# Designing a nanobody against DNAJB9

The target is the J domain of DnaJ homolog subfamily B member 9 (DNAJB9), an Hsp70 co-chaperone.

Target sequence: PHTTSPLLSRKDFYKILGVAPESNEDEIKKAYRKMALKFHPDKNSDADAEDKFKEIAEAYEILTDPKKRSIYDQFGEEGEK

Starting nanobody: QVQLQESGGGLVQAGGSLRLSCAASGSTSGITRMGWYRQAPGKQRELVAAISDDGSTKYANSVKGRFTISRDNAANTVYLQMNSLKPEDTAVYYCNVIRLNSDDLYLQYWGQGTQVTVSS

A model of the two together, with the target as the first chain:
């Protein structure tokens, strides 16, 4: 049988939020609340805060919408788009 | 949900000026930060300017002294006055908003973008 190679350059939304792939919506929301506050561009002066906040917010949007999450889990970030 | 409507883009000669506007509608309570990002072909989206609810502003180094951000809190509208435009300012400009919702979550919203083209 043919094994599928890992997708290179693919964002891992679970890793971005620091949660397990089997995490439920409440766990994802809890992780997001913490990360969004940490990297909020008005509260964090690091040069990359805007970019990190953007990534965190995208991960949250995808993983907390059941339709988008199902597509992401099946096809990855490319399928979501 | 927040809907963002940009306007004011277009074609302008180098040295010219444009004023971008972005009106927020929908669930607009709790907007804490409004701003503009831009994305030129083949480049990543980058911050141009942002303004917080306390009036604090931030600008990319490449636009300081030429661009001015302002907001009308009553109208939930952010403006970008762009003076002394250069061809390298050519990009799609995106309105961006951060809102604190009723669950105490900071959420981010984007507009559809407005094209700014600066010809030499």
């Amino acid at each position: 049988p043919h094994t599928t190679s890992p997708l290179l350059s693919r964002k891992d939304f679970y890793k971005i939020l620091g949660v397990a792939p089997e995490s439920n919506e409440d766990e994802i929301k809890k992780a997001y609340r913490k990360m969004a506050l940490k990297f909020h561009p008005d509260k964090n002066s690091d040069a990359d805060a805007e970019d990190k906040f953007k990534e965190i917010a995208e991960a949250y949007e995808i993983l907390t919408d059941p339709k988008k999450r199902s597509i992401y889990d099946q096809f990855g970030e490319e399928g979501e788009k | 949900q927040v809907q963002l409507q940009e306007s004011g883009g277009g074609l302008v000669q180098a040295g010219g000026s444009l004023r971008l506007s972005c009106a927020a509608s929908g669930s607009t309570s709790g907007i804490t930060r409004m701003g503009w990002y831009r994305q030129a072909p083949g480049k990543q989206r980058e911050l141009v300017a942002a303004i917080s609810d306390d009036g604090s502003t931030k600008y990319a180094n490449s636009v300081k002294g030429r661009f001015t951000i302002s907001r009308d809190n009553a109208a939930n509208t952010v403006y970008l006055q762009m003076n002394s435009l250069k061809p390298e300012d050519t990009a799609v400009y995106y309105c961006n908003v951060i809102r604190l919702n009723s669950d105490d979550l900071y959420l981010q919203y984007w507009g559809q973008g407005t094209q700014v083209t600066v010809s030499s």

The site spans a helical face on the target, including K29, Y32, R33, F53, K54 and Y60, and the neighboring H40-P41-D42 loop. The binder lays CDR3 across the helices, while CDR1 and CDR2 meet the loop and the target's E50.

All structures and outcomes here are computed predictions, not lab measurements. Numbering is sequential along each chain, with no antibody scheme applied. Edits are always in the binder, and each mutant is built on and compared with the baseline, the best design so far.

## CDR3 on the helical face

With Y106->V in CDR3, the binder is predicted to bind far less tightly. The tyrosine rests against the target's H40, K43 and F53, and its backbone hydrogen-bonds to the target's Y32. The mutant has no reliable pose to inspect, but a short, beta-branched valine may fit that space poorly.

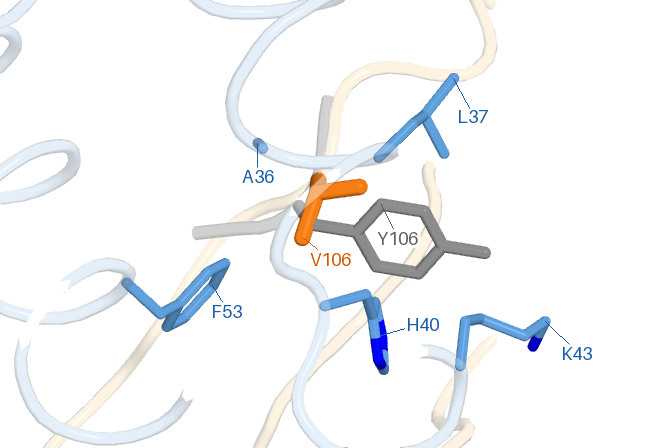
Y106->V near target H40, K43 and F53, with the old side chain gray, the new one orange and target residues blue. The close-ups each come from a single predicted structure, whose polar contacts are dashed; only those that persist from model to model count as bonds in the text.

Q108->M, further along CDR3, is predicted to benefit binding. Methionine keeps glutamine's contacts with the target's F53 and A57 and adds K54, which the binder's framework Y37 now also touches. A flexible, nonpolar chain plausibly suits this patch of ring, methyl group and lysine stem better than an amide does. M108 joins the baseline.

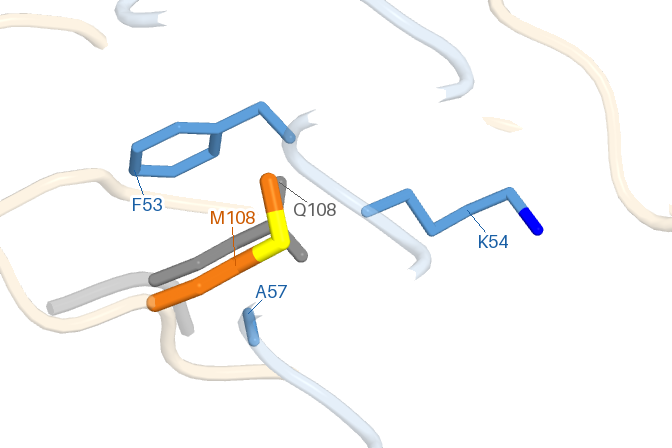
Q108->M beside target F53, K54 and A57.

Predicted binding by the K58->R, D103->T, Y106->K mutant trails the baseline badly. In the baseline, CDR2's K58 pairs with the target's E50, and CDR3's D103 with the target's K29. Threonine cannot form a salt bridge, and lysine brings charge to a partly hydrophobic spot. With no dependable pose, the blame cannot be divided.

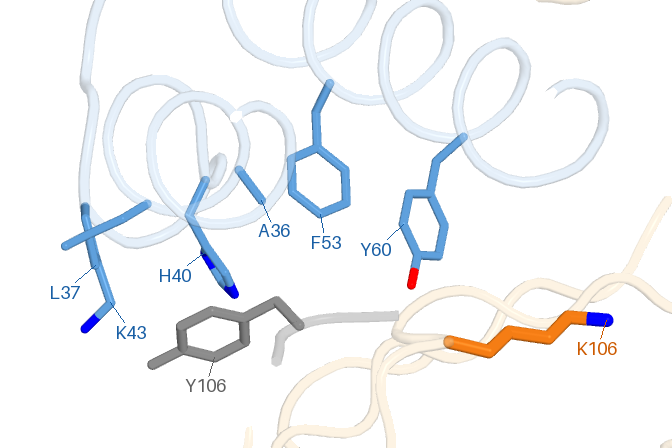
Y106->K laid onto the earlier design's pose, near target L37, H40, K43 and F53.

For Y106->R alone, the computed outcome is a loss. Arginine keeps the backbone bond to the target's Y32, still touches H40 and F53, and hydrogen-bonds to H40, but it gives up L37 and K43. The binder's R33 also loses its salt bridge to the target's D42, and the binder's I98 comes off the target's H40. The cost may therefore lie partly in unsettled neighbors.

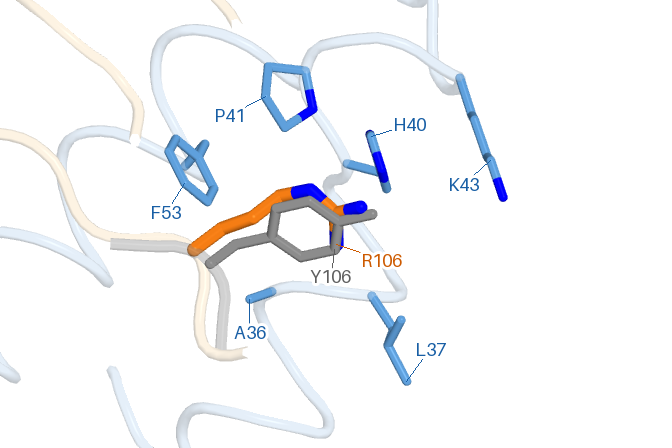
Y106->R among target L37, H40, K43 and F53.

## Across the three CDRs

With D53->S in CDR2, the binder is predicted to bind about as tightly as before. Neither side chain makes a lasting contact with the target, so removing the charge has little to act on here. The baseline keeps D53.

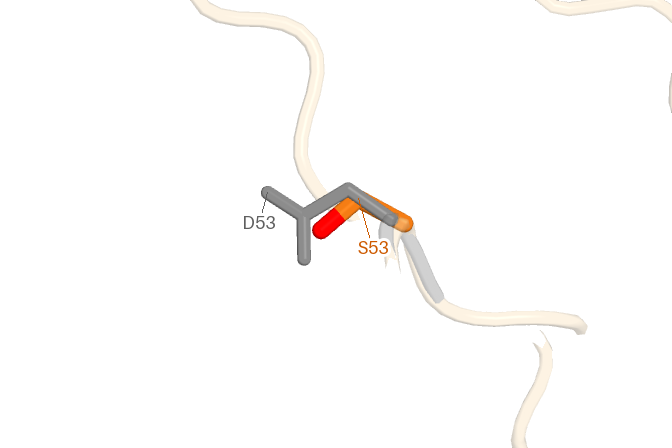
D53->S, with no target residue close enough to draw.

The CDR3 combination D103->E, D104->K, Y106->P looks inconsequential for predicted binding and is not kept. E103 preserves the salt bridge to the target's K29, and position 104 only grazes the target's R33 with either charge. P106 retains the backbone bond to the target's Y32 and sits against A36, H40 and F53. So an aromatic is not indispensable at 106, at least in this company. Proline may compensate by holding the loop in a suitable shape.

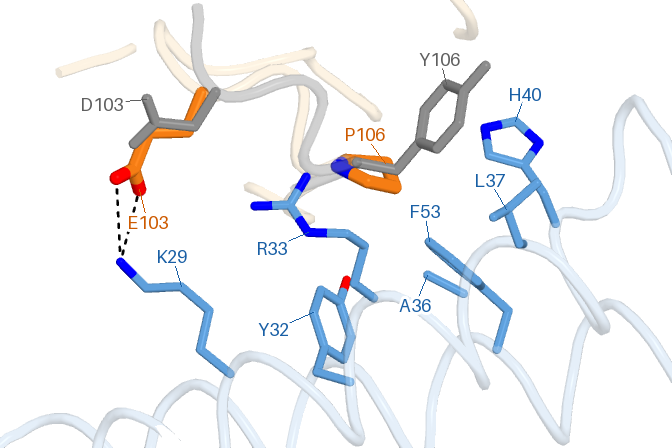
Y106->P and D103->E with target K29, Y32, A36, H40 and F53.

Modelled binding by the R33->G, L105->F, L107->F mutant falls far behind the baseline. Glycine strips CDR1 of the arginine that bridges to the target's D42 and E50. In CDR3, L105 lies against the target's K29, Y32 and R33, and L107 against Y60, where larger rings could crowd the fit. No trustworthy pose emerges to test either idea.

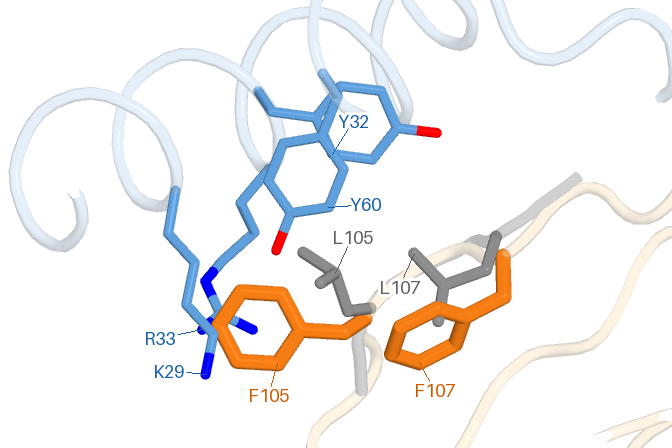
L105->F and L107->F laid onto the earlier design's pose, near target K29, Y32, R33 and Y60.

For R33->Q, S52->G, I98->N, the predicted result is a large loss. These edits remove the binder's charge facing the target's D42 and E50, delete a CDR2 hydroxyl that bonds to D42, and put an amide where CDR3's isoleucine covers the target's H40, P41 and F53. The pose is uncertain, and any of these could contribute.

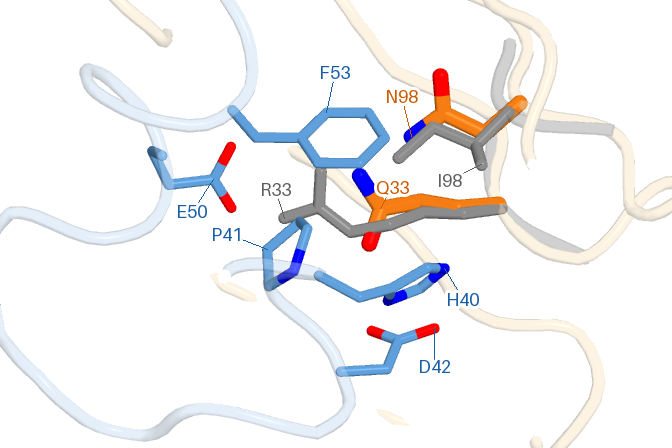
R33->Q and I98->N laid onto the earlier design's pose, near target H40, P41, D42, E50 and F53.

## Around the target's H40-P41-D42 loop

With T32->Q, D53->S and R99->G, one edit per CDR, the binder is expected to bind more tightly. Q32 hydrogen-bonds to the target's H40, which threonine only brushed. S53 now skims the target's D42, and the binder's framework R45 reaches the target's K54. Position 99 makes no stable contact before or after, so any effect there is presumably indirect. D53->S alone was neutral, which points to the other edits or the combination. All three enter the baseline.

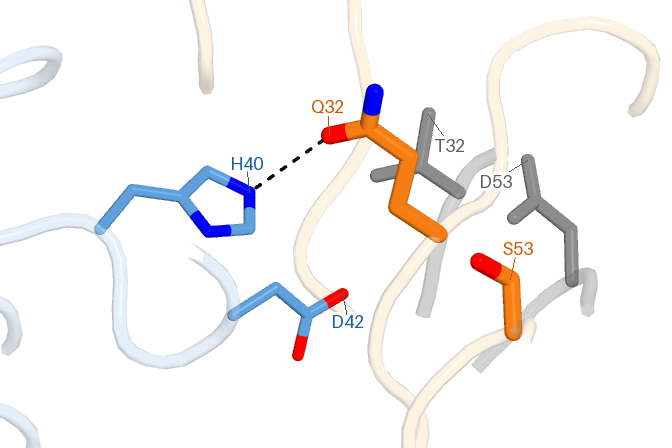
T32->Q and D53->S beside target H40 and D42.

S52->A in CDR2 makes little difference to predicted binding. The serine's hydrogen bond to the target's D42 disappears, leaving alanine in faint contact. That bond seems to be worth little, perhaps because water can satisfy the carboxylate equally well. The baseline keeps S52.

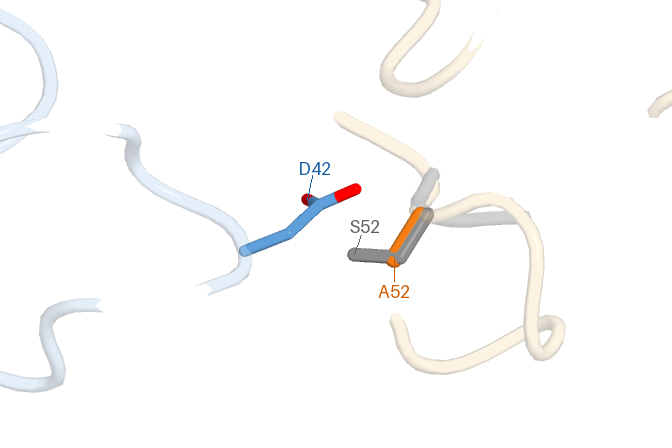
S52->A next to target D42.

Computed binding by the S52->F, I98->S, L107->N mutant lags far behind the baseline. A bulky ring replaces the serine beside the target's D42, while polar residues replace the hydrophobic ones on the target's P41, F53 and Y60. Crowding and lost packing are both plausible, but the mutant cannot be placed with confidence.

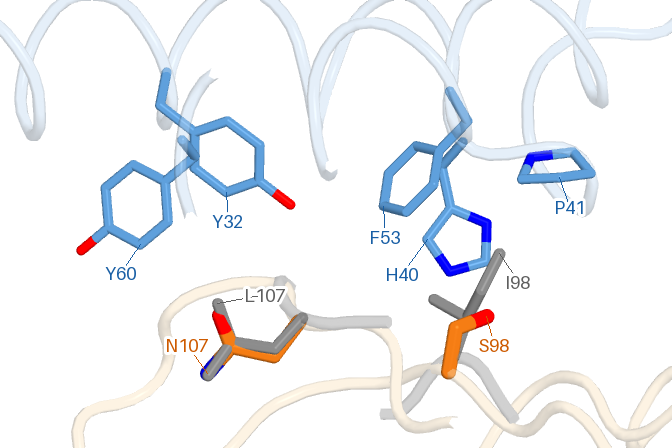
I98->S and L107->N laid onto the earlier design's pose, near target H40, P41, F53 and Y60.

## From the target's K29 to F53

The predicted outcome for I98->L, D103->Q, D104->E, all in CDR3, is a large loss. L98 touches the same target residues as isoleucine: H40, P41 and F53. Q103 reduces the salt bridge with the target's K29 to a neutral hydrogen bond, and E104 loses the backbone bond that D104 makes to the target's R33 in this baseline. The missing charge is a reasonable suspect, though these modest contact changes do not fully explain so large a drop.

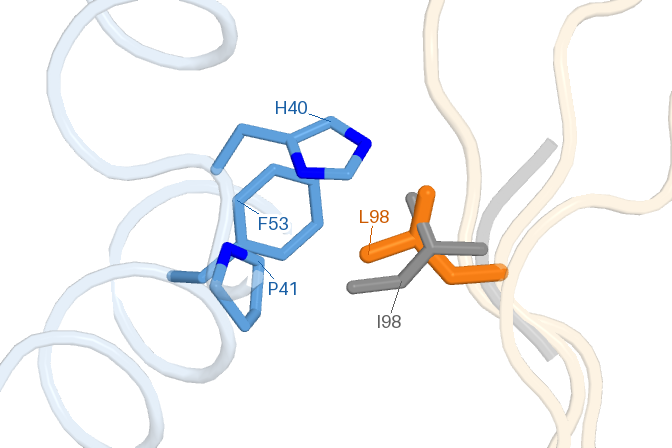
I98->L against target H40, P41 and F53.

With I98->E, D103->W and Y106->L, the binder is predicted to bind much less tightly. The acid facing the target's K29 is gone, a new acid replaces the isoleucine on the target's P41 and F53, and leucine offers less surface than tyrosine. Burying a carboxylate is usually costly, but there is no credible pose to show which change matters.

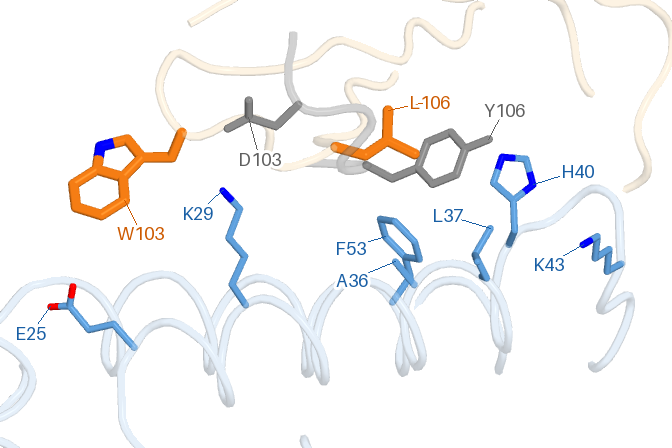
Y106->L and D103->W with target K29, L37, H40 and F53.

K58->R, D103->T, Y106->G is strongly detrimental to modelled binding. The binder's K58 only grazes the target in this baseline, so the CDR3 edits are likelier culprits. Threonine forfeits the charge pair with the target's K29, and glycine leaves no side chain to cover L37, H40 and F53. This is inference, since the pose is unresolved.

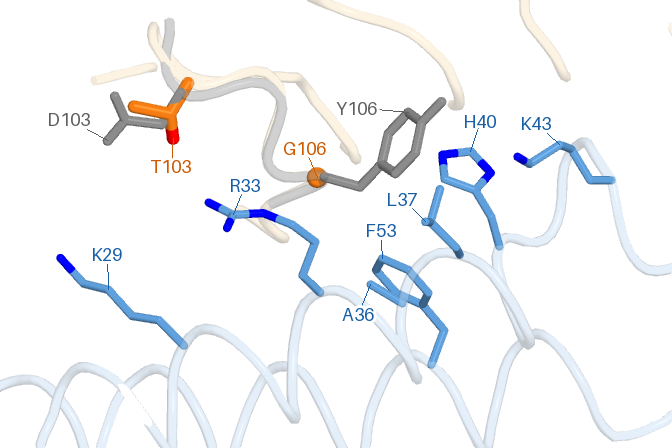
Y106->G and D103->T with target K29, L37, H40 and F53.

Predicted binding by the single D103->Y mutant trails the baseline. The backbone bond to the target's R33 survives, but the K29 salt bridge goes, and the binder's L105 loses its contact with that lysine too. Together with the tolerated E103, this suggests that an acid here both pairs with the target's K29 and holds it against the loop.

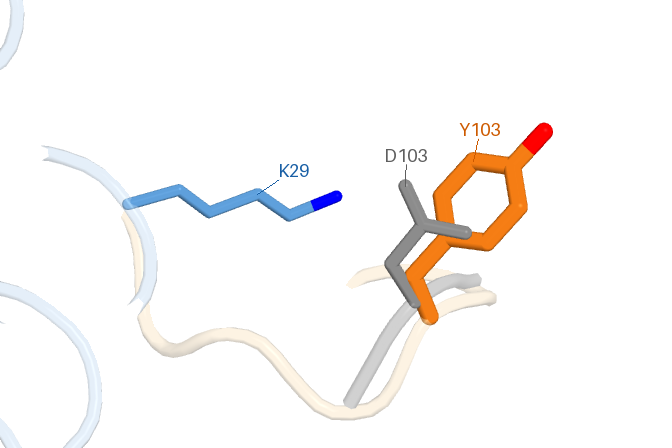
D103->Y near target K29.

For S53->K, I98->L, Y106->E, the computed outcome is a heavy loss. K53 makes no lasting contact, and L98 keeps the target's P41 and F53 but drops H40. E106 hydrogen-bonds to the target's H40 and keeps the backbone bond to Y32, yet abandons L37, K43 and F53. The binder's Q32 and R45 also lose their holds on the target's H40 and K54. One new polar bond apparently cannot repay so much lost contact.

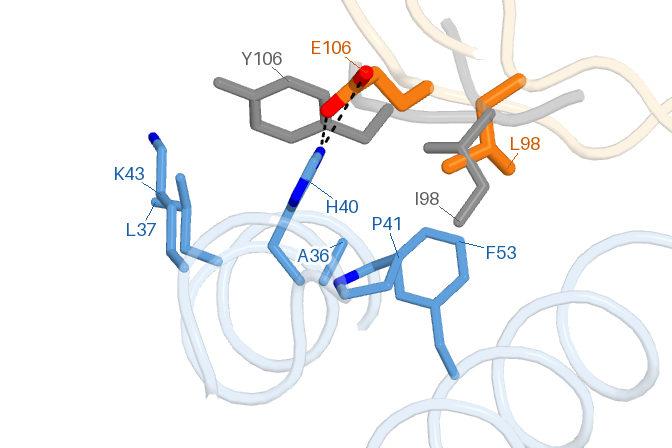
Y106->E and I98->L among target L37, H40, P41, K43 and F53.

## CDR2 at the loop, CDR3 at the helices

With A50->L, S52->K and D103->Q, the binder is expected to bind less tightly. CDR2 gains contacts: L50 leans on the target's E50, K52 lies along D42 and bonds to the P41 backbone, and S53 bonds to D42. However, Q103 again makes only a hydrogen bond to the target's K29, and the binder's R45 leaves the target's K54. The lost salt bridge may outweigh the additions, though no edit is isolated.

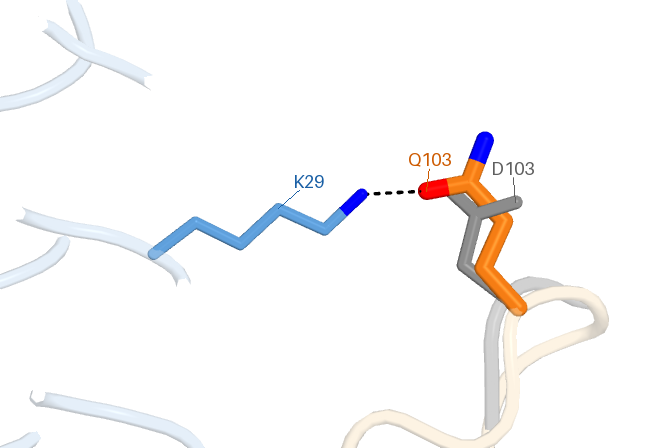
D103->Q near target K29.

Q32->T, S52->A, L107->I is predicted to benefit binding. The restored T32 both hydrogen-bonds to and rests on the target's H40. A52 nestles against the target's D42, while S53 bonds to it through backbone and side chain. I107 contacts the target's Y32 where leucine contacted Y60, and the binder's Y106 lets go of the target's K43. S52->A alone was neutral, so the gain probably involves the other edits or their combination. All three are kept.

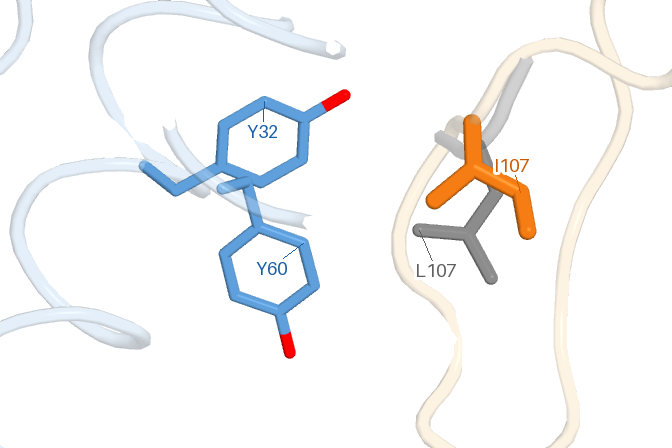
L107->I beside target Y32 and Y60.

## What this target wants

That last mutant is the best overall, with a confidently modelled interface and predicted binding far better than the start. It carries S52->A, D53->S, R99->G, L107->I and Q108->M.

Final sequence: QVQLQESGGGLVQAGGSLRLSCAASGSTSGITRMGWYRQAPGKQRELVAAIASDGSTKYANSVKGRFTISRDNAANTVYLQMNSLKPEDTAVYYCNVIGLNSDDLYIMYWGQGTQVTVSS

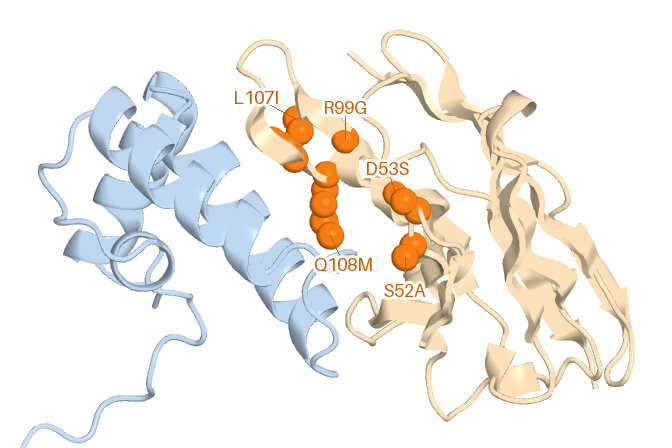
The final complex, with the target pale blue, the binder pale orange and side chains that differ from the start as orange spheres.

The predictions favor a largely nonpolar CDR3 surface. The binder's I98, Y106 and M108 surround the target's F53, while L105 and I107 cover the target's Y32. Methionine at 108 is the one edit that improves predicted binding on its own. Tyrosine is the safest choice at 106, although proline is tolerated in one combination.

At the edges, they favor an acid at binder position 103 for the target's K29. They also support keeping the binder's R33 for the target's E50, though it is only ever changed alongside other residues. Small residues at binder positions 32, 52 and 53 suit the target's H40 and D42, and a hydroxyl at 52 is optional.

The predictions argue against losing the charge at 103, and against valine or charged residues at 106. More tentatively, they argue against replacing I98, since every mutant that does so fares far worse, even with leucine, but always with other edits present.